The target was a bacterial polymerase beta nucleotidyltransferase domain-containing protein.

Target sequence: MNSVQNEPLLILEKLKKLNLYKVILFGSFAYGQPDKDSDVDLIVITDDTYFPKNYQEKSDLYLKVSDKLTDMAGKIPIDLIVYTKSMYEQFVQAGSLFSREISENGVVLYEKDHEGMAGQSQ

Starting nanobody, numbered sequentially along the chain: QVQLVESGGGLVQAGGSLRLSCAASGFTDSIIRMAWYRQAPGKEREWVAAIDVLSGYIRYADSVKGRFTISRDNAKNTVYLQMNSLKPEDTAVYYCNVLLLLPGFRMEEYWGQGTQVTVSA

Here is the predicted structure of the unmutated complex.
Amino acid sequence: MNSVQNEPLLILEKLKKLNLYKVILFGSFAYGQPDKDSDVDLIVITDDTYFPKNYQEKSDLYLKVSDKLTDMAGKIPIDLIVYTKSMYEQFVQAGSLFSREISENGVVLYEKDHEGMAGQSQ
Amino acid sequence: QVQLVESGGGLVQAGGSLRLSCAASGFTDSIIRMAWYRQAPGKEREWVAAIDVLSGYIRYADSVKGRFTISRDNAKNTVYLQMNSLKPEDTAVYYCNVLLLLPGFRMEEYWGQGTQVTVSA
């Protein structure tokens, strides 16, 4: 790792092959002072409108995203949360302290259909 | 909380075969993916093969397709890597890797200690 600030962008590059709605960086890389051993904390939101019905569907959702990151396993510690768009909407509606932290302070690394206006639609 | 024990490494001539095993113990009911990685001297660790525990979906790195086969014993939480037509460039320490999906949607990753595979010309 030659630059701590490059890790989230390297991860995003691998994820762009997926059908994504949004990718949000949080934790020390977003609002703290990350070091070499800090996790890159990400919420990856797929552009899907379903809720996983059982453990297998939850597993499949996570693995779809994690499988794009196999080249990075063991090199960069990643703390990964995976939602469908429907799950993310429910997460925001719940209004928890964490969901408010994400909505207010998260760094949006990618957002579908807002690339020309990304800085305005966070 | 998960322990992984690899075995089956050794020295083999080019063109030969080896079968690696990795036995998982501990909180194994939460394992959702088992995989093999390898690391050659002076190189970064690279992914080799993976199998999804629930669906059985299997995938391989391009460099090993057609030569290596990953499989799993469902009853024993043991993953295997059958390596055929071995080449000197397959020389590496081979690592077992598992992903767990824990309550609260927590994901944990565990690594074995590795087993040496050496392929002589």

Every structure and binding effect that follows was predicted by computation, and none was measured.

## Variant 1: R33Y

We begin in CDR1, where R33Y was predicted to make the nanobody bind far more loosely. The arginine had rested against the target's L63 and formed a salt bridge with its D67. With tyrosine, the complex could not be modelled reliably. A rigid, neutral ring was probably a poor replacement for a flexible, positive side chain beside that carboxylate. The starting design remained the parent sequence.

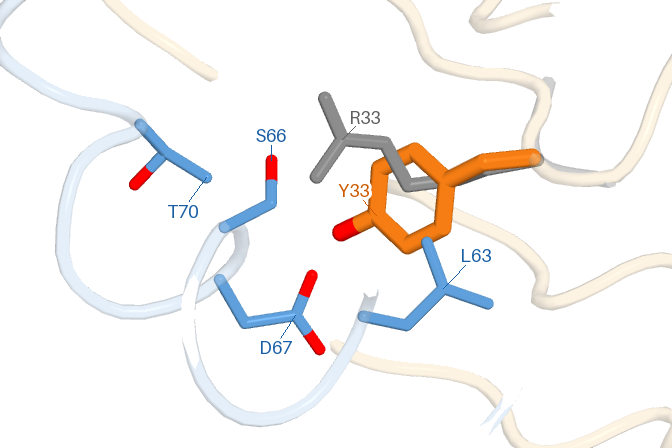
R33Y laid onto the parent's pose, with the old side chain in gray, the new one in orange, and target residues L63, S66, D67 and T70 in blue. Each close-up shows one of several predicted models, with close polar atoms joined by dashes; only those that persist from model to model count as bonds in the text.

## Variant 2: S55T/F105Y

With S55T/F105Y, predicted binding weakened sharply. The binder's S55, in CDR2, had only grazed the target's Q56, while F105, in CDR3, had leaned on the target's K58. These were modest additions, a methyl and a hydroxyl, yet no trustworthy complex emerged. The old contacts did not explain why, or which substitution was responsible, and neither was kept.

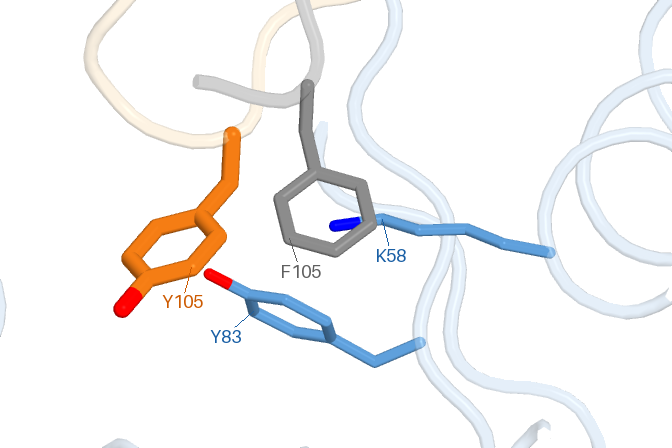
F105Y, shown with target residues K58 and Y83.

## Variant 3: R59S

As a variant of the parent sequence, R59S was a much weaker binder in the prediction. This CDR2 arginine had made a second salt bridge to the target's D67. Serine has neither the charge nor the reach for that, which may be why the variant found no convincing placement. The arginine stayed.

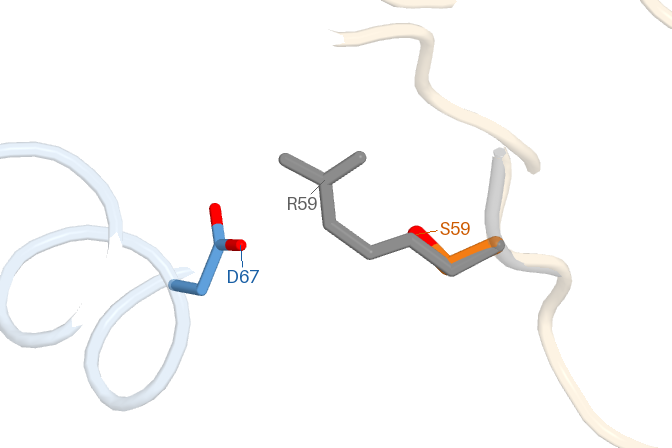
R59S laid onto the parent's pose, beside target residue D67.

## Variant 4: I32W

Back in CDR1, I32W was expected to loosen binding greatly. The isoleucine had nestled among the target's Y55, S59, Y62 and L63, along one face of a helix. Tryptophan is also hydrophobic, but its double ring was plausibly too large for that space. No dependable binding mode was found, and the substitution was dropped.

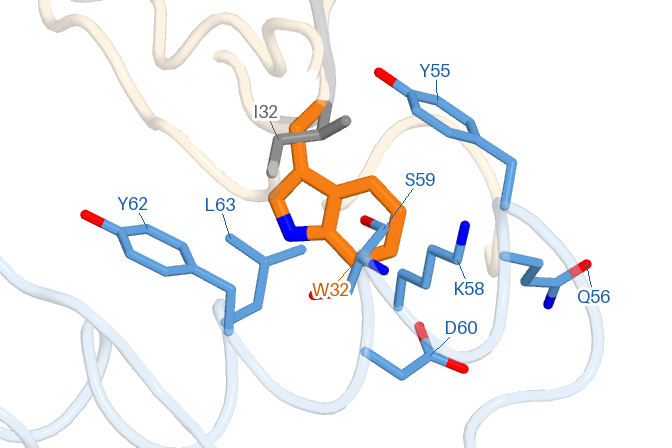
I32W laid onto the parent's pose, among target residues including Y55, S59, Y62 and L63.

## Variant 5: D52Y

With D52Y, computed binding fell steeply. The binder's D52, in CDR2, had touched the target's L63 while sitting near the like charge of D67. Tyrosine removed that charge, but the variant could not be placed with any certainty. Perhaps the bulk of the ring cost more than any relief from repulsion. The parent sequence was unchanged.

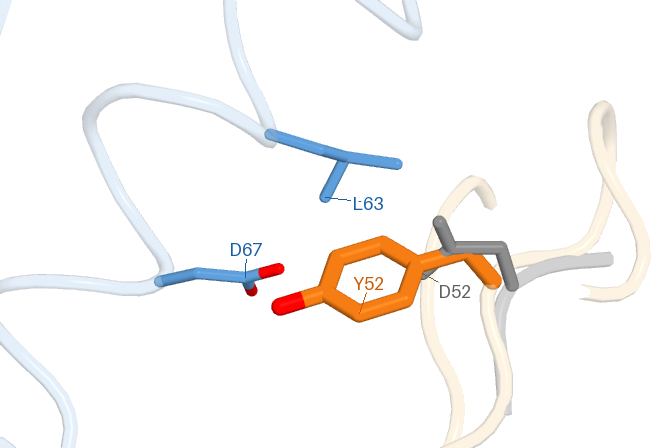
D52Y laid onto the parent's pose, near target residues L63 and D67.

## Variant 6: D52P/L54V

The CDR2 variant D52P/L54V was a stronger predicted binder than the parent sequence. Proline only brushed the target's L63 and brought no negative charge near D67. Valine kept the leucine's contacts with the target's Y55 and Q56 and added S59.

Hydrogen bonds also appeared from the binder's R33 to the target's S66, from S55 to the target's D60, and from the F105 backbone to the target's Y62. Meanwhile, the binder's L101 lost its backbone bond to the target's Y55, and framework residues Y37 and W111 left the target's A73. Removing the charge without adding bulk may have helped, though the two substitutions were not separated. The pair became part of the parent sequence.

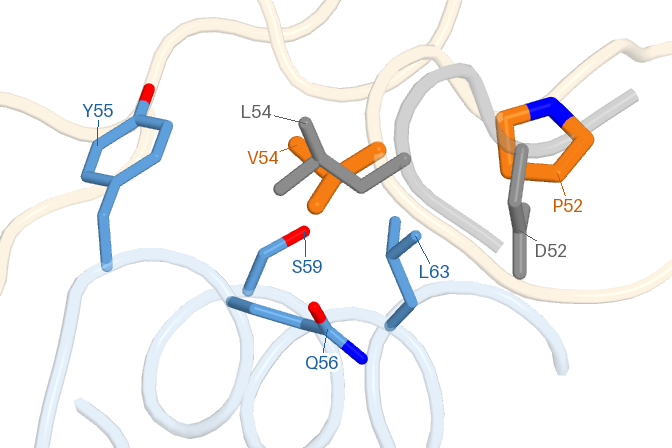
D52P/L54V, shown with target residues Y55, Q56, S59 and L63.

## Variant 7: L101I

In CDR3, L101I was predicted to tighten binding. Leucine had contacted the target's Y55, K58 and Y62, and isoleucine kept the last two while trading Y55 for S59. Moving the branch point may have suited the loop as it then lay, although the contacts offered no clear reason. I101 was carried forward.

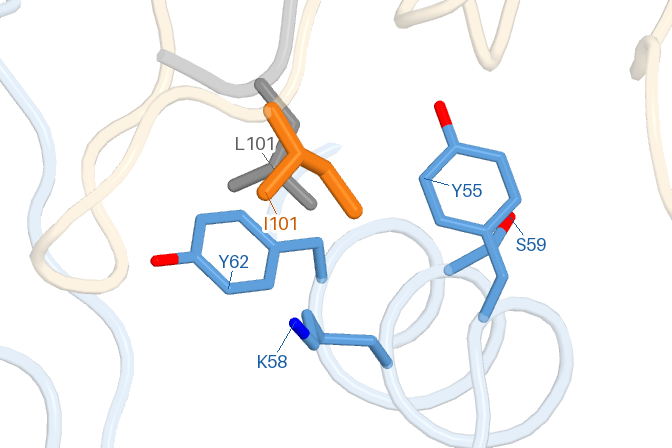
L101I, shown with target residues Y55, K58, S59 and Y62.

## Variant 8: P52S/I101G

With P52S/I101G, modelled binding deteriorated badly. The binder's P52 had made only glancing contact with the target's L63, whereas I101 had lain against the target's K58, S59 and Y62. No credible complex was obtained. Glycine stripped away that hydrophobic side chain, and both substitutions could have made their loops more flexible, so either might have contributed. Both were discarded.

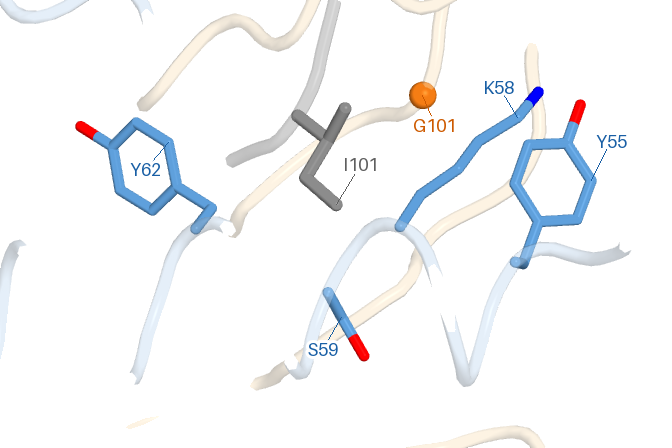
I101G, shown with target residues Y55, K58, S59 and Y62.

## Variant 9: R33P/F105R

Relative to the parent sequence, R33P/F105R was a far weaker predicted binder. The binder's R33 had engaged the target's L63, S66 and D67. Its F105 had by now settled among the target's K58, Y62, Y83 and M87, with a backbone hydrogen bond to Y62.

The variant's position on the target was unresolved. Proline could not replace the arginine's polar bonds, and arginine brought a charge to a largely hydrophobic patch. Either could have been costly, and neither was retained.

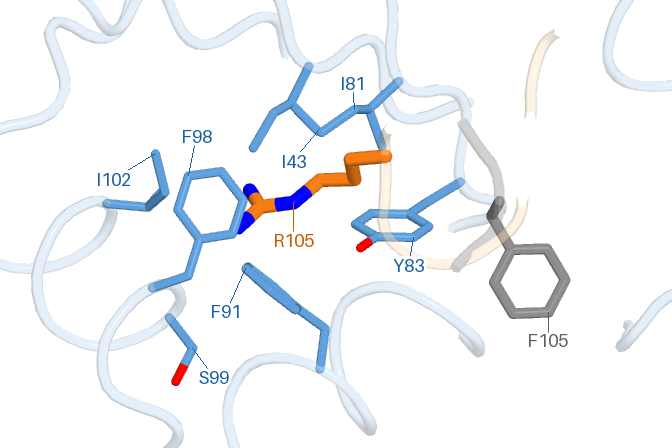
F105R laid onto the parent's pose, near target residues including I81, Y83, F91 and F98.

## Variant 10: M107A

Further along CDR3, M107A was computed to bind more tightly. Methionine had touched the target's Y62, S66 and L80 and shared a backbone hydrogen bond with L80. Alanine kept only Y62.

Around it, the binder's I31 gained a backbone bond to the target's Y55, I32 met the target's Y62, and W47 met the target's D71. The binder's I101 left the target's K58, and the F105 and R106 backbones lost their bonds to Y62. So the smaller side chain may have helped by letting the whole interface resettle. A107 joined the parent sequence.

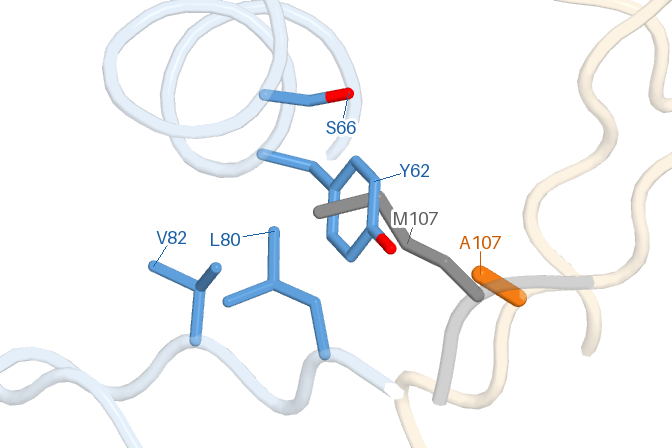
M107A, shown with target residues Y62, S66, L80 and V82.

## Variant 11: S30Q/L99I

With S30Q/L99I, predicted binding held steady. In CDR1, glutamine lay against the target's Y55 where serine had made a backbone hydrogen bond. In CDR3, isoleucine touched the target's Y62 just as leucine had. The binder's I101 gained contact with Y55, while its D29 and I31 lost backbone bonds to that tyrosine and I32 lost contact with it. These changes apparently balanced out, and the parent sequence stood.

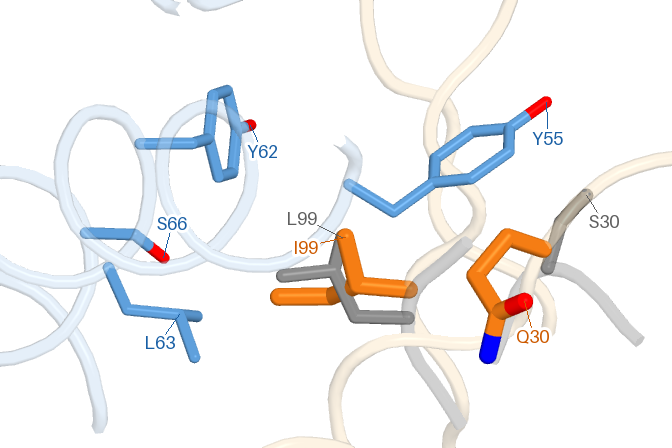
S30Q/L99I, shown with target residues Y55, Y62, L63 and S66.

## Variant 12: I101L/F105L

The CDR3 variant I101L/F105L was a stronger binder than its parent in the prediction. I101 had been touching only the target's Y62, and the restored leucine reached Y55 and K58 as well. F105 had contacted the target's P52, K58 and M87. Leucine there met K58, L61, V82 and M87 and formed a backbone-to-backbone hydrogen bond with V82, on a target strand.

The binder's R45 also gained a backbone bond to the target's K75, while D29 and I31 lost theirs to Y55. Notice that position 101 had gone back to its starting residue, which suggests that its preference depended on the surrounding loop. Both substitutions were adopted.

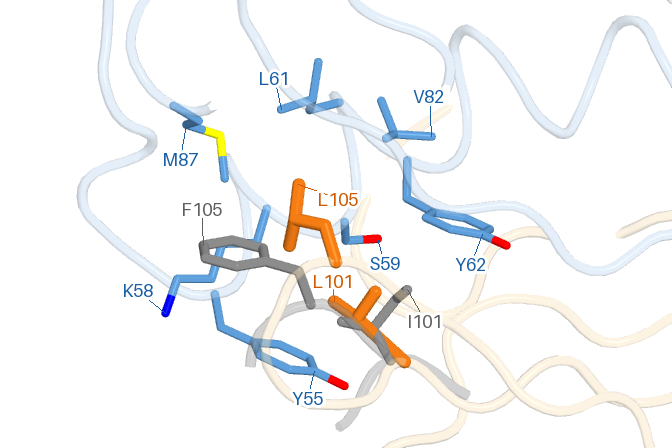
I101L/F105L, shown with target residues Y55, K58, L61, Y62, V82 and M87.

## Variant 13: P52Y/R106W

P52Y/R106W was expected to bind the target much more loosely. The binder's P52 had just skimmed the target's L63, and R106, in CDR3, had formed a salt bridge with the target's D79 while lying against I81. No reliable complex could be built. Tryptophan could not make that salt bridge, but tyrosine at 52 had already fared poorly alone, so we cannot single out R106W. The pair was set aside.

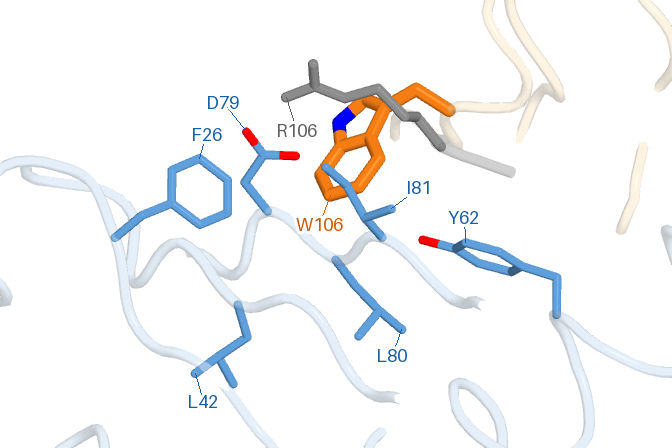
R106W laid onto the parent's pose, near target residues including D79, L80 and I81.

## Variant 14: S30D

With S30D, computed binding was essentially unchanged. Aspartate preserved this CDR1 position's backbone hydrogen bond to the target's Y55 and added another bond to the same residue. A polar bond that must compete with water often brings little net gain, which may have been the case here. Serine was retained.

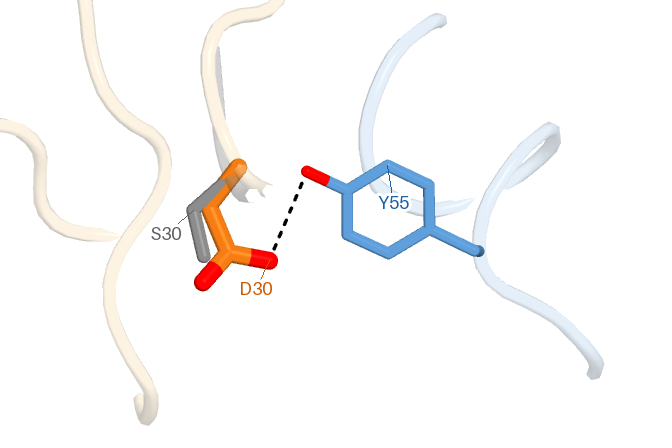
S30D, shown with target residue Y55.

## Variant 15: L105F

As a variant of the parent sequence, L105F was about equally effective in predicted binding. Phenylalanine kept the contacts with the target's K58, L61 and M87 and the backbone bond to V82. It traded side-chain packing against V82 for the target's P52, and the binder's R45 lost its bond to the target's K75.

This variant undid half of I101L/F105L at no evident cost, suggesting that L101 had supplied much of that pair's gain. L105 stayed in place.

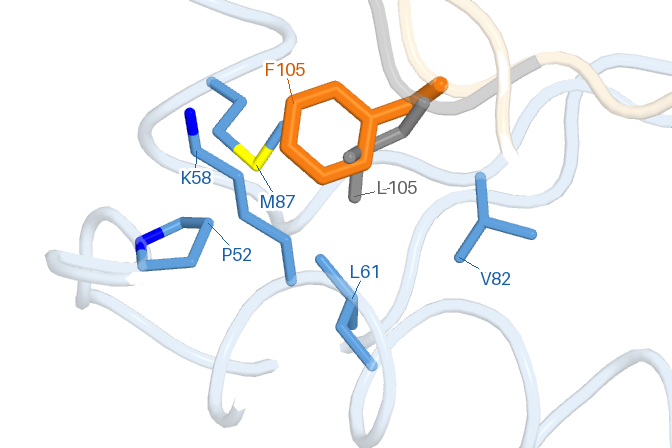
L105F, shown with target residues P52, K58, L61, V82 and M87.

## Variant 16: R59K/L101S

R59K/L101S was predicted to loosen binding markedly. The binder's R59 had made a salt bridge with the target's D67 and a hydrogen bond with T70, while L101 had rested on the target's Y55, K58 and Y62. The variant could not be positioned dependably. Lysine kept the charge but lacked arginine's reach and hydrogen-bonding geometry, and serine gave up the hydrophobic packing. Either loss might have mattered, and neither substitution went forward.

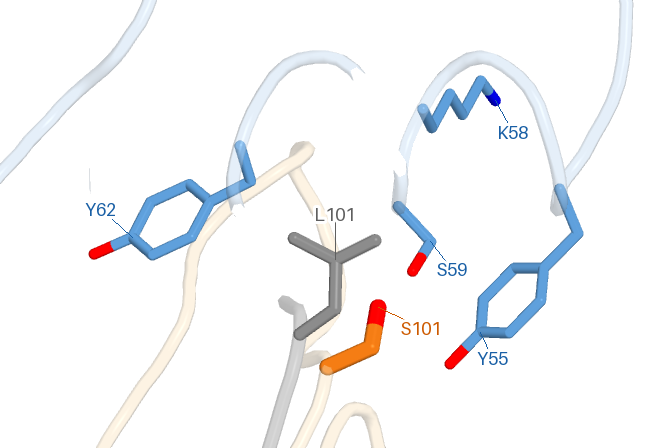
L101S laid onto the parent's pose, with target residues Y55, K58, S59 and Y62.

## Variant 17: I31M

With I31M, modelled binding stayed about level. Both side chains at this CDR1 position made only marginal contact with the target's Y55. The binder's R33 did lose its hydrogen bond to the target's S66 and its salt bridge to D67, a caution against explaining the earlier R33Y result by the salt bridge alone. The parent sequence kept I31.

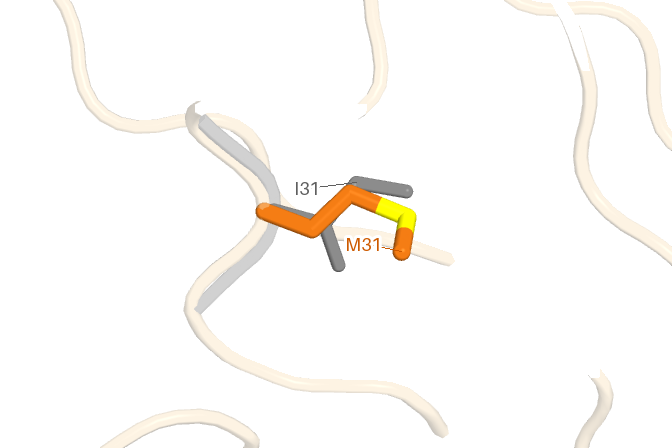
I31M, with no target residue close enough to be drawn.

## What the predictions favored

The best design overall carried D52P/L54V/F105L/M107A. It was predicted to bind far better than the starting nanobody, with a confidently modelled interface.

Final sequence: QVQLVESGGGLVQAGGSLRLSCAASGFTDSIIRMAWYRQAPGKEREWVAAIPVVSGYIRYADSVKGRFTISRDNAKNTVYLQMNSLKPEDTAVYYCNVLLLLPGLRAEEYWGQGTQVTVSA

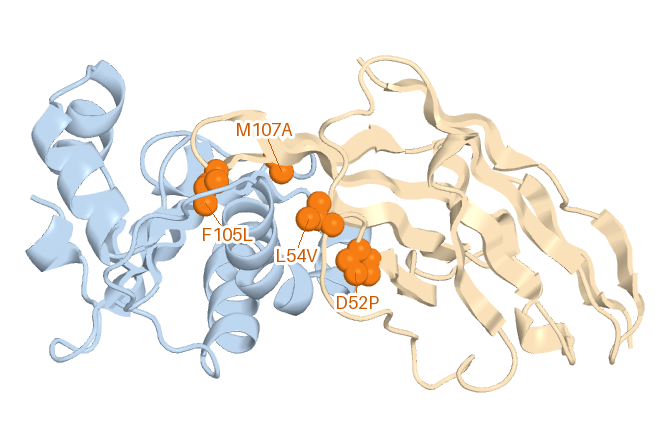
The whole final complex, with the target in pale blue, the binder in pale orange, and the side chains that differ from the start as orange spheres.

So what did this target want? Along its helix from Y55 to L63, the predictions favored medium-sized hydrophobic side chains, with the binder's I32, V54, L99 and L101 covering that face. Binder position 105 accepted leucine or phenylalanine against the target's L61 and M87, with its backbone bonded to V82. Next to these, the favored residues were compact: alanine at 107, and proline at 52, introduced together with V54.

Around that core, the predictions favored arginines facing the target's acids, R33 and R59 at D67 and, on less direct evidence, R106 at D79. Framework residues Y37, E44, R45, W47 and W111 extended the interface over the target's T70 to K75, but were never varied. Binder positions 30 and 31 tolerated the changes tried.

The predictions argued against large aromatic rings at binder positions 32, 33 and 52, and against serine at 59. Glycine or serine at 101 and tyrosine or arginine at 105 also looked worth avoiding, although each was seen only alongside another substitution.